# Redesigning an antibody Fv against a stress-response A/B barrel protein

## The starting design

The starting design is an antibody Fv that sits on a helical face of a stress-response A/B barrel domain-containing protein from a Nitrospirota bacterium. All structures and binding effects described here are predictions, not measurements.

Target sequence: MIRHIVLFKLKPNITKQEVEGLTKGLNGLKESIKQVRALTVEMDVGGTPSSCDLALDALFDNMADVKTYSESPAHIEIVKMVERLCESRMKIDYQIKDASL

Starting design: VH: DVQLQESGPGLVKPSQSLSLTCTVTGYSITSAFSWNWIRQFPGNELEWMGYISFRGRTSYNPSLKSRISITRDTSKNQFFLQLNPVTTEDTATYYCARGMPGLFFFAYWGQGTLVTVSA VL: DIKMTQSPSLMSASPGEKVTMTCSASSSEGFIYWYQQKPRSSPKPWIYLASLLASGVPARFSGSGSGTSYSLTISSMEAEDAATYYCQQEKDNLSTFGAGTKLEIK

Residues are numbered sequentially along each chain. Heavy-chain CDR-H3 lies against target K24, A74, I78 and M81, while CDR-H1 and CDR-H2 reach target E31, S32 and P73. Light-chain F31 rests on target Q17, E20, G21 and K24, light-chain E90 forms a salt bridge with that lysine, and CDR-L2 extends to target R84 and L85.

Each trial is compared with the reference, the best design so far.

## Trial 1: heavy-chain G to A at position 102, L to F at 103 and A to L at 107

These CDR-H3 replacements are predicted to be advantageous, and the variant becomes the reference. Heavy-chain L103 touched only target K24, whereas phenylalanine also covers target G21, G25 and M81. Glycines leave a helix surface exposed, which plausibly suits a flat ring. Heavy-chain A102 keeps the backbone hydrogen bond to target K24, and heavy-chain L107 just reaches target E77. The three contributions cannot be separated.

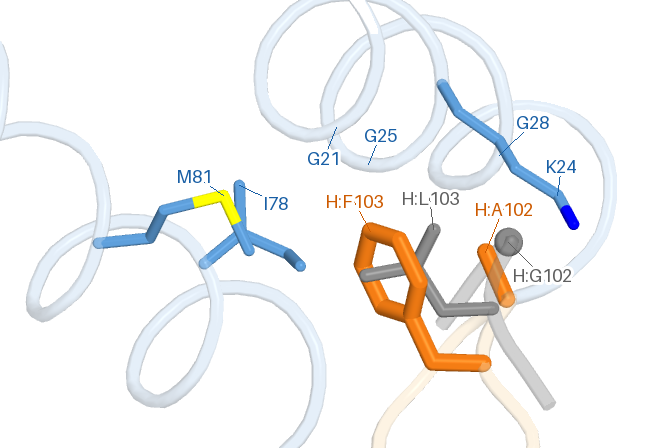
Heavy-chain L to F at 103 and G to A at 102 near target G21, K24, G25 and M81, with old side chains gray, new ones orange and target residues blue. Dashes in these pictures mark polar contacts in a single prediction; a bond that most other predictions lack is treated as absent in the text.

## Trial 2: heavy-chain S to N at position 31; light-chain Y to E at 48 and L to F at 52

The variant ranks far lower, and no reliable binding arrangement emerges. In the reference, heavy-chain S31 grazes target S32, light-chain Y48 grazes target M81 and R84, and light-chain L52 rests on target R84 and L85. A charge beside methionine or a bulkier ring may disturb this patch, but there are no dependable new contacts to judge by.

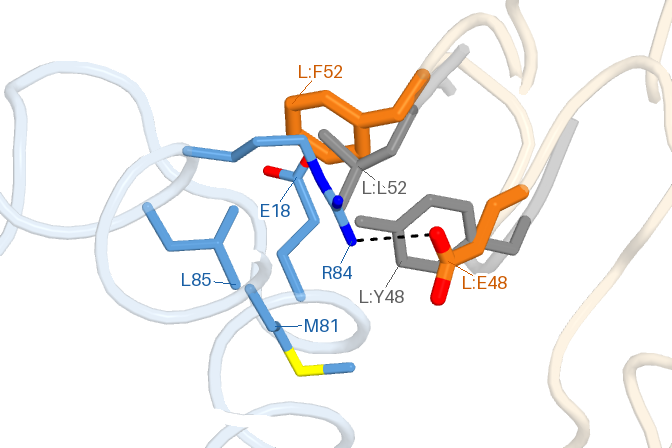
Light-chain L to F at 52 and Y to E at 48 near target M81, R84 and L85.

## Trial 3: heavy-chain P to Y at position 101; light-chain L to M at 52

This design is predicted to bind much more weakly. Heavy-chain P101 rested on target A74 and E77. Tyrosine spreads across target G25, G28, L29, S32 and A74, with hydrogen bonds to the target backbone, and light-chain M52 adds target M81 to its contacts. These wider contacts do not explain the loss.

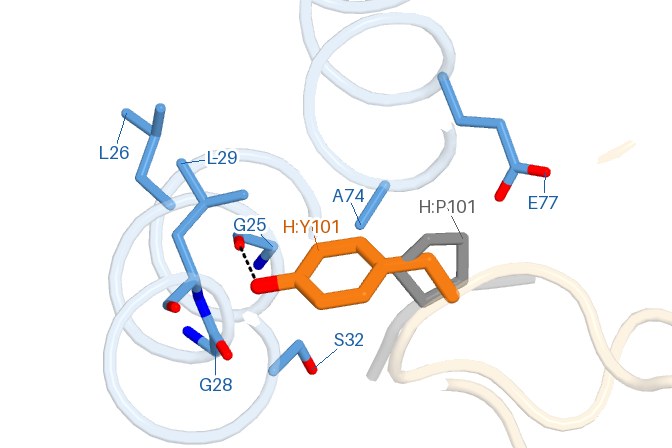
Heavy-chain P to Y at 101 near target G28, L29, S32 and A74.

## Trial 4: heavy-chain G to P at position 99 and P to L at 101

The pair ranks higher and is carried into the reference. Heavy-chain L101 adds target I78 to proline's contacts and hydrogen-bonds to target E77 through its backbone, which now has a free NH. Heavy-chain R98 gains a salt bridge to that glutamate, although heavy-chain A102 loses its bond to target K24. Heavy-chain P99 hardly meets the target but may stiffen the loop, so either replacement could be responsible.

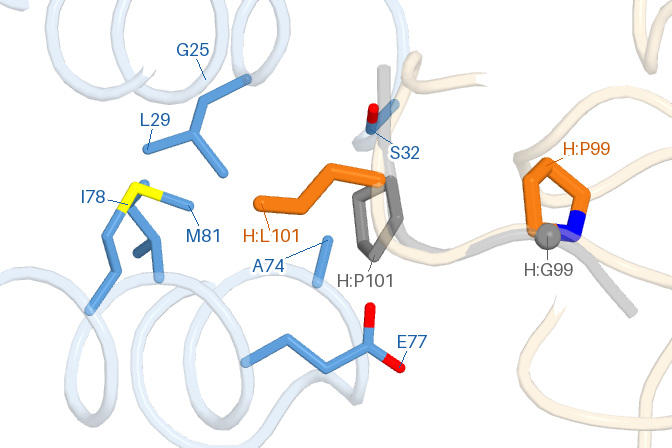
Heavy-chain P to L at 101 and G to P at 99 near target A74, E77 and I78.

## Trial 5: heavy-chain R to K at position 55 and F to L at 104

Both are predicted to be tolerated together, with no clear gain, so the reference stays. In CDR-H2, lysine preserves arginine's salt bridge to target E31, suggesting that either positive side chain serves. Heavy-chain position 104 makes no lasting target contact with either residue.

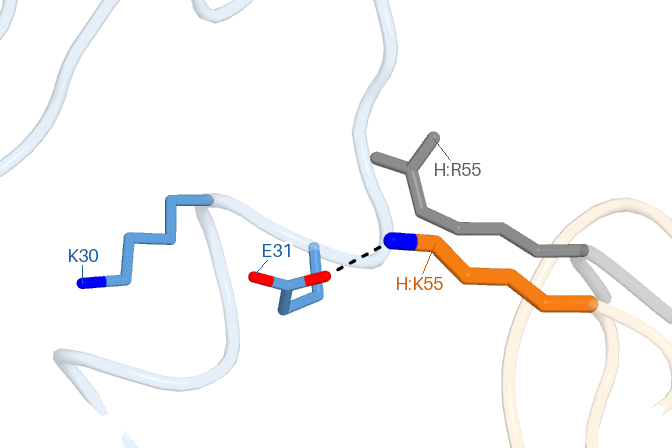
Heavy-chain R to K at 55 beside target K30 and E31.

## Trial 6: heavy-chain R to K at position 55 and S to N at 59; light-chain N to D at 93

The variant ranks level with the reference and is not kept. The salt bridge to target E31 survives again. Heavy-chain position 59 in CDR-H2 and light-chain position 93 in CDR-L3 lack steady target contacts before and after, which fits their apparent indifference.

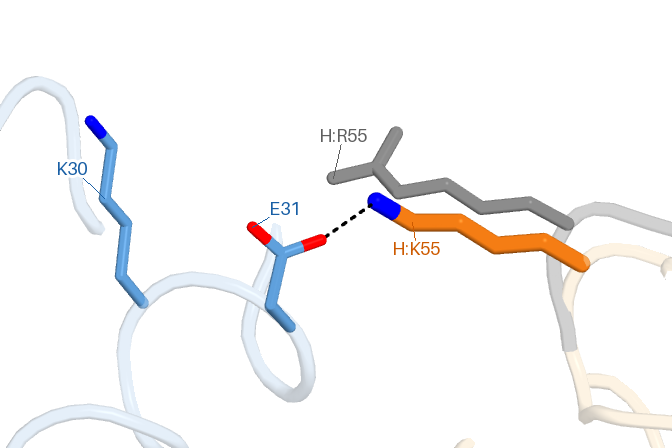
Heavy-chain R to K at 55, shown with target K30 and E31.

## Trial 7: heavy-chain R to K at position 55 and S to N at 59

Predicted binding is essentially unchanged, as is the reference. Heavy-chain K55 pairs with target E31, and heavy-chain N59 stays off the target. Comparison with trial 6 suggests that the light-chain aspartate matters little here.

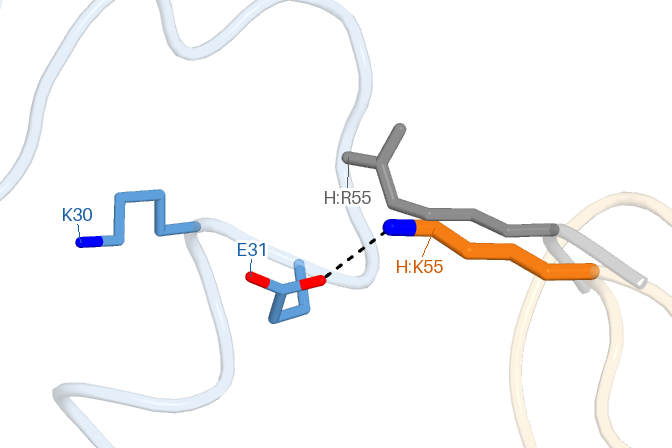
Target K30 and E31 beside heavy-chain R to K at 55.

## Trial 8: heavy-chain F to A at position 33, L to I at 101 and F to L at 103

This combination is predicted to be damaging. Alanine gives up the CDR-H1 ring's contacts with target P73 and A74. Heavy-chain I101 keeps only target A74, losing target E77 and I78, and heavy-chain L103 keeps only target K24. Reduced nonpolar coverage is a likely cause, though no single replacement can be blamed.

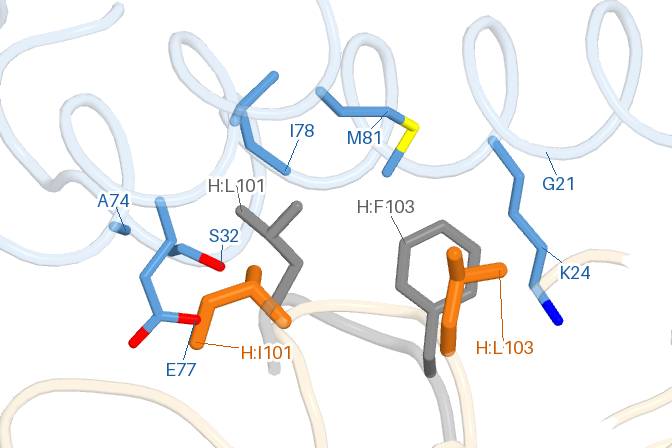
Heavy-chain L to I at 101 and F to L at 103 near target K24, A74, I78 and M81.

## Trial 9: heavy-chain R to K at position 55; light-chain N to D at 93

These replacements are predicted to be tolerated but do not displace the reference. Lysine again stands in for arginine opposite target E31, and light-chain D93, like the asparagine, has no stable target partner.

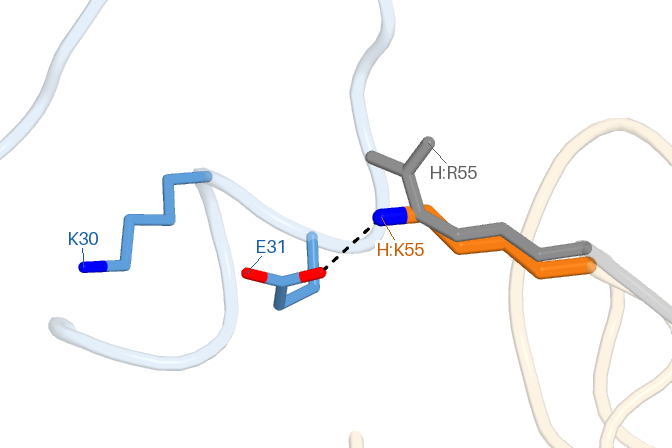
Heavy-chain R to K at 55 next to target K30 and E31.

## Trial 10: heavy-chain F to I at position 54; light-chain F to L at 31 and Y to Q at 48

With these changes the Fv is predicted to bind more weakly. Heavy-chain I54 touches target S32 instead of E31. Light-chain L31 retains target E20 and G21 but loses Q17 and K24, and light-chain Q48 no longer brushes target M81. All three replacements remove rings, whose broad faces may cover these helices better.

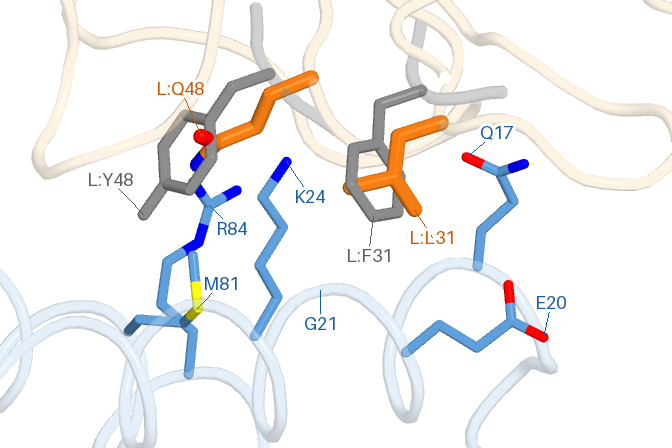
Light-chain F to L at 31 and Y to Q at 48 near target Q17, K24, M81 and R84.

## Trial 11: light-chain L to G at position 53, S to M at 55 and E to I at 90

The result ranks far lower. Light-chain G53 keeps the backbone hydrogen bond to target R84, and light-chain M55 lies against target K80, which serine only grazed. Isoleucine, however, cannot reproduce the salt bridge from light-chain E90 to target K24. Losing that charge partner is one plausible cause, and glycine may also loosen CDR-L2.

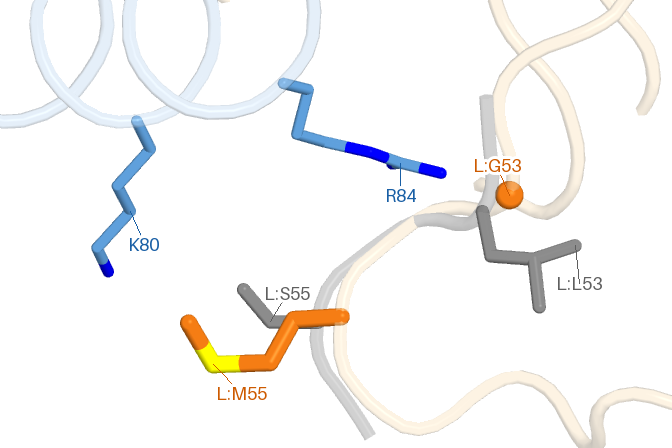
Light-chain L to G at 53 and S to M at 55 near target K80 and R84.

## Trial 12: heavy-chain S to D at position 34 and S to N at 59; light-chain N to D at 93

This variant is predicted to bind more tightly and becomes the reference. None of these positions contacts the target steadily, before or after. Instead, CDR-H3 resettles: heavy-chain M100 gains target I78 and M81, while heavy-chain L101 leaves target E77 and I78 and picks up G28.

The other two replacements made no clear difference alongside heavy-chain K55, which points to an indirect effect of heavy-chain D34 in CDR-H1. That remains an inference, since it is never tried alone.

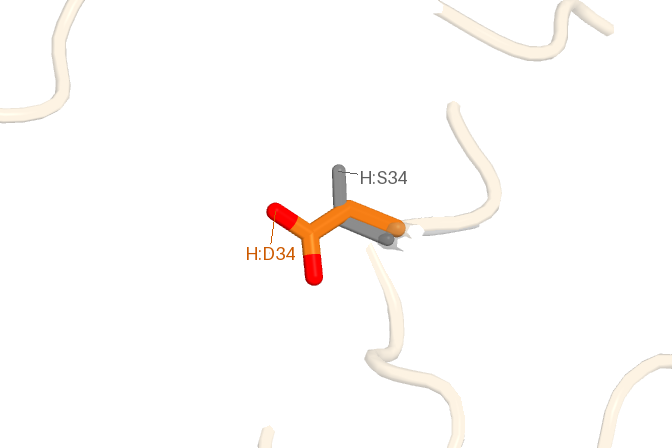
Heavy-chain S to D at 34, with no target residue close enough to be drawn.

## Trial 13: heavy-chain A to Q at position 32 and L to E at 101; light-chain G to D at 30

The set is predicted to be severely damaging. Heavy-chain L101 lay on target G28, L29, S32 and A74. Glutamate hydrogen-bonds to target S32 but leaves G28 and L29, and its charge probably suits this largely nonpolar site poorly. Heavy-chain Q32 gains a bond to the backbone of target A74, while heavy-chain R55 loses its salt bridge. Light-chain position 30 still only skims target Q17.

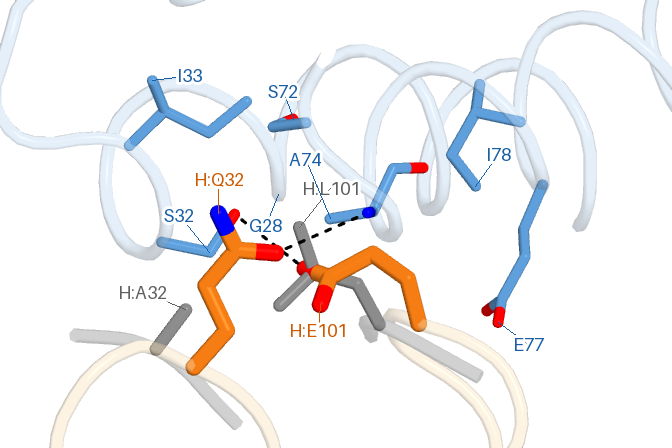
Heavy-chain L to E at 101 and A to Q at 32 near target G28, S32, A74 and E77.

## Trial 14: heavy-chain L to W at position 107; light-chain Y to W at 48 and S to P at 55

Much weaker binding is predicted. Heavy-chain W107 loses leucine's contact with target E77, and light-chain P55 lacks the hydrogen bond that serine now makes to target K80. Light-chain W48 stays on target M81, but the salt bridge to target E31 disappears. The larger rings may be difficult to accommodate.

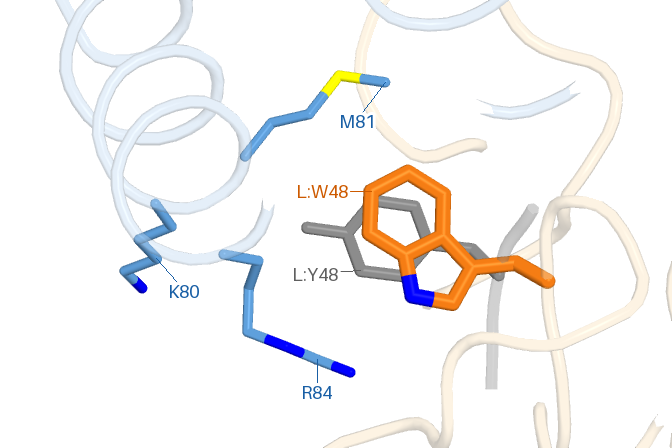
Light-chain Y to W at 48 near target K80, M81 and R84.

## Trial 15: heavy-chain Y to L at position 27 and A-site L to Y at 107

This pair ranks far below the reference. In CDR-H1, leucine only grazes target P73, where tyrosine offered the ring face that proline often favors. Heavy-chain Y107 loses target E77, and heavy-chain M100 slips off target E77 and I78. Together with trial 14, this suggests that aromatic bulk at heavy-chain position 107 unsettles CDR-H3, although neither trial isolates it.

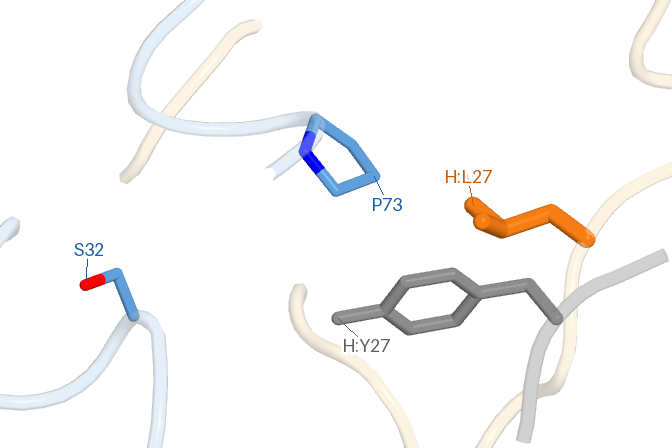
Heavy-chain Y to L at 27 near target S32 and P73.

## Trial 16: heavy-chain A to G at position 32, F to W at 54 and A to Y at 102

The design is predicted to bind more weakly. Heavy-chain Y102 keeps alanine's backbone bond to target K24 and reaches target G25, G28, S32 and I78. Yet heavy-chain G32 and W54 lose their hold around target E31, the salt bridge there breaks, and heavy-chain M100 leaves target I78 and M81. The tyrosine may be gaining contacts at its neighbors' expense.

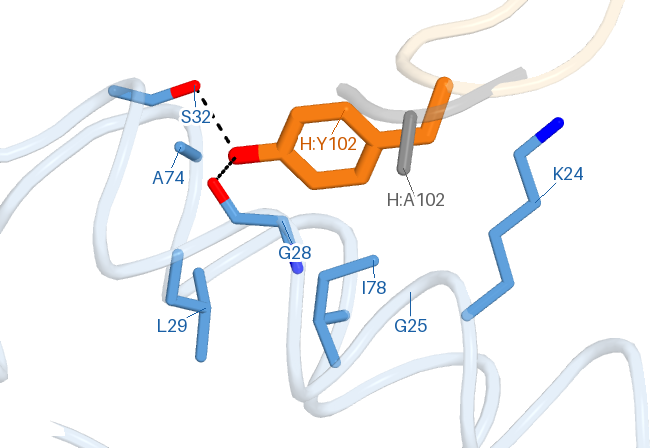
Heavy-chain A to Y at 102 near target K24, G25, G28, S32 and I78.

## Trial 17: heavy-chain L to P at position 101 and A to F at 102; light-chain E to D at 90

These replacements rank lower. Heavy-chain P101 retreats to target A74 and E77, while heavy-chain F102 takes over target G28 and L29 and reaches I78, which heavy-chain M100 again loses. Light-chain D90 makes no salt bridge to target K24, presumably because aspartate is shorter than glutamate. Either the rearrangement or the lost bridge could account for the decline.

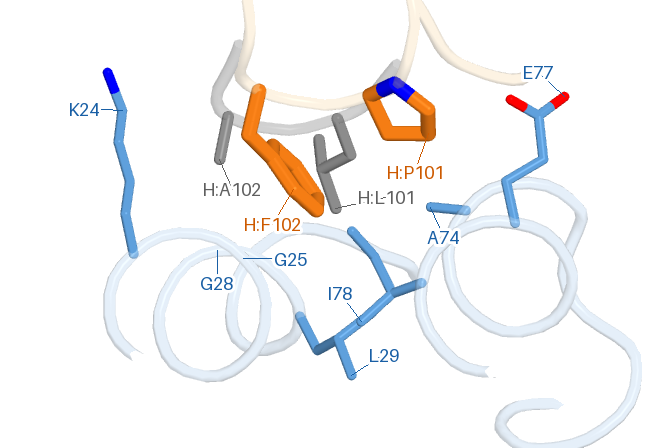
Heavy-chain A to F at 102 and L to P at 101 near target G28, L29, A74 and I78.

## Trial 18: heavy-chain R to K at position 55, P to G at 99 and A to S at 102

The combination is predicted to be damaging, although the replaced residues keep their roles. Heavy-chain K55 pairs with target E31, heavy-chain S102 retains alanine's contacts with target K24, and heavy-chain position 99 stays off the target. Heavy-chain M100, however, loses target E77 and I78. Since the lysine was tolerated earlier, a more flexible or more polar CDR-H3 is the likelier cause.

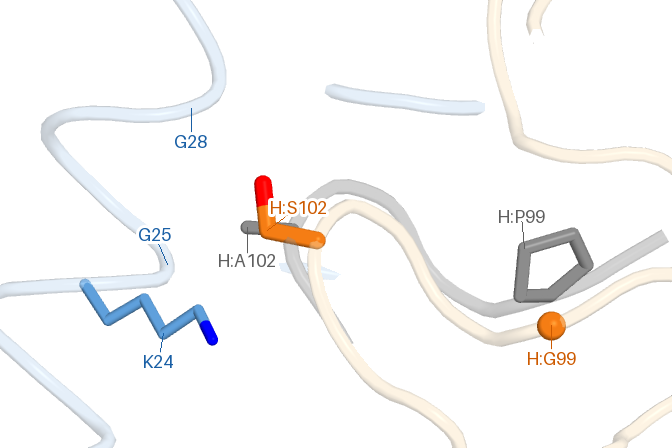
Heavy-chain A to S at 102 and P to G at 99 near target K24, G25 and G28.

## The final design

The best design is the reference from trial 12, which ranks far higher than the start and has a confidently predicted interface. It carries heavy-chain D34, N59, P99, L101, A102, F103 and L107, together with light-chain D93.

Final design: VH: DVQLQESGPGLVKPSQSLSLTCTVTGYSITSAFDWNWIRQFPGNELEWMGYISFRGRTNYNPSLKSRISITRDTSKNQFFLQLNPVTTEDTATYYCARPMLAFFFFLYWGQGTLVTVSA VL: DIKMTQSPSLMSASPGEKVTMTCSASSSEGFIYWYQQKPRSSPKPWIYLASLLASGVPARFSGSGSGTSYSLTISSMEAEDAATYYCQQEKDDLSTFGAGTKLEIK

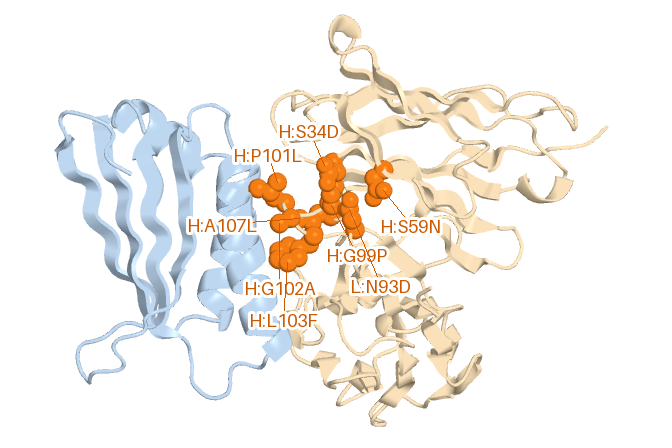
The final complex, with the target pale blue, the binder pale orange and side chains that differ from the start as orange spheres.

## What this target wants from a binder

The predictions favor a nonpolar CDR-H3 fitted against the helices. Heavy-chain M100 covers target I78 and M81, heavy-chain L101 lies on target G28, L29, S32 and A74, and heavy-chain F103 spans target G21, K24, G25 and M81. Small alanine at heavy-chain position 102 and leucine at 107 complete the fit, perhaps supported indirectly by heavy-chain P99 and D34.

Around this core, the favored design keeps rings at heavy-chain positions 27, 33 and 54 and light-chain positions 31 and 48. It also matches the target's charges: heavy-chain arginine or lysine at 55 meets target E31, heavy-chain R98 meets target E77, and light-chain E90 meets target K24.

Because replacements come in groups, the cautions are provisional. The predictions disfavor aromatic bulk at heavy-chain positions 101, 102 and 107, a negative charge at heavy-chain position 101, and shortening or neutralizing light-chain E90. Above all, they favor side chains that fit while leaving their neighbors' contacts intact.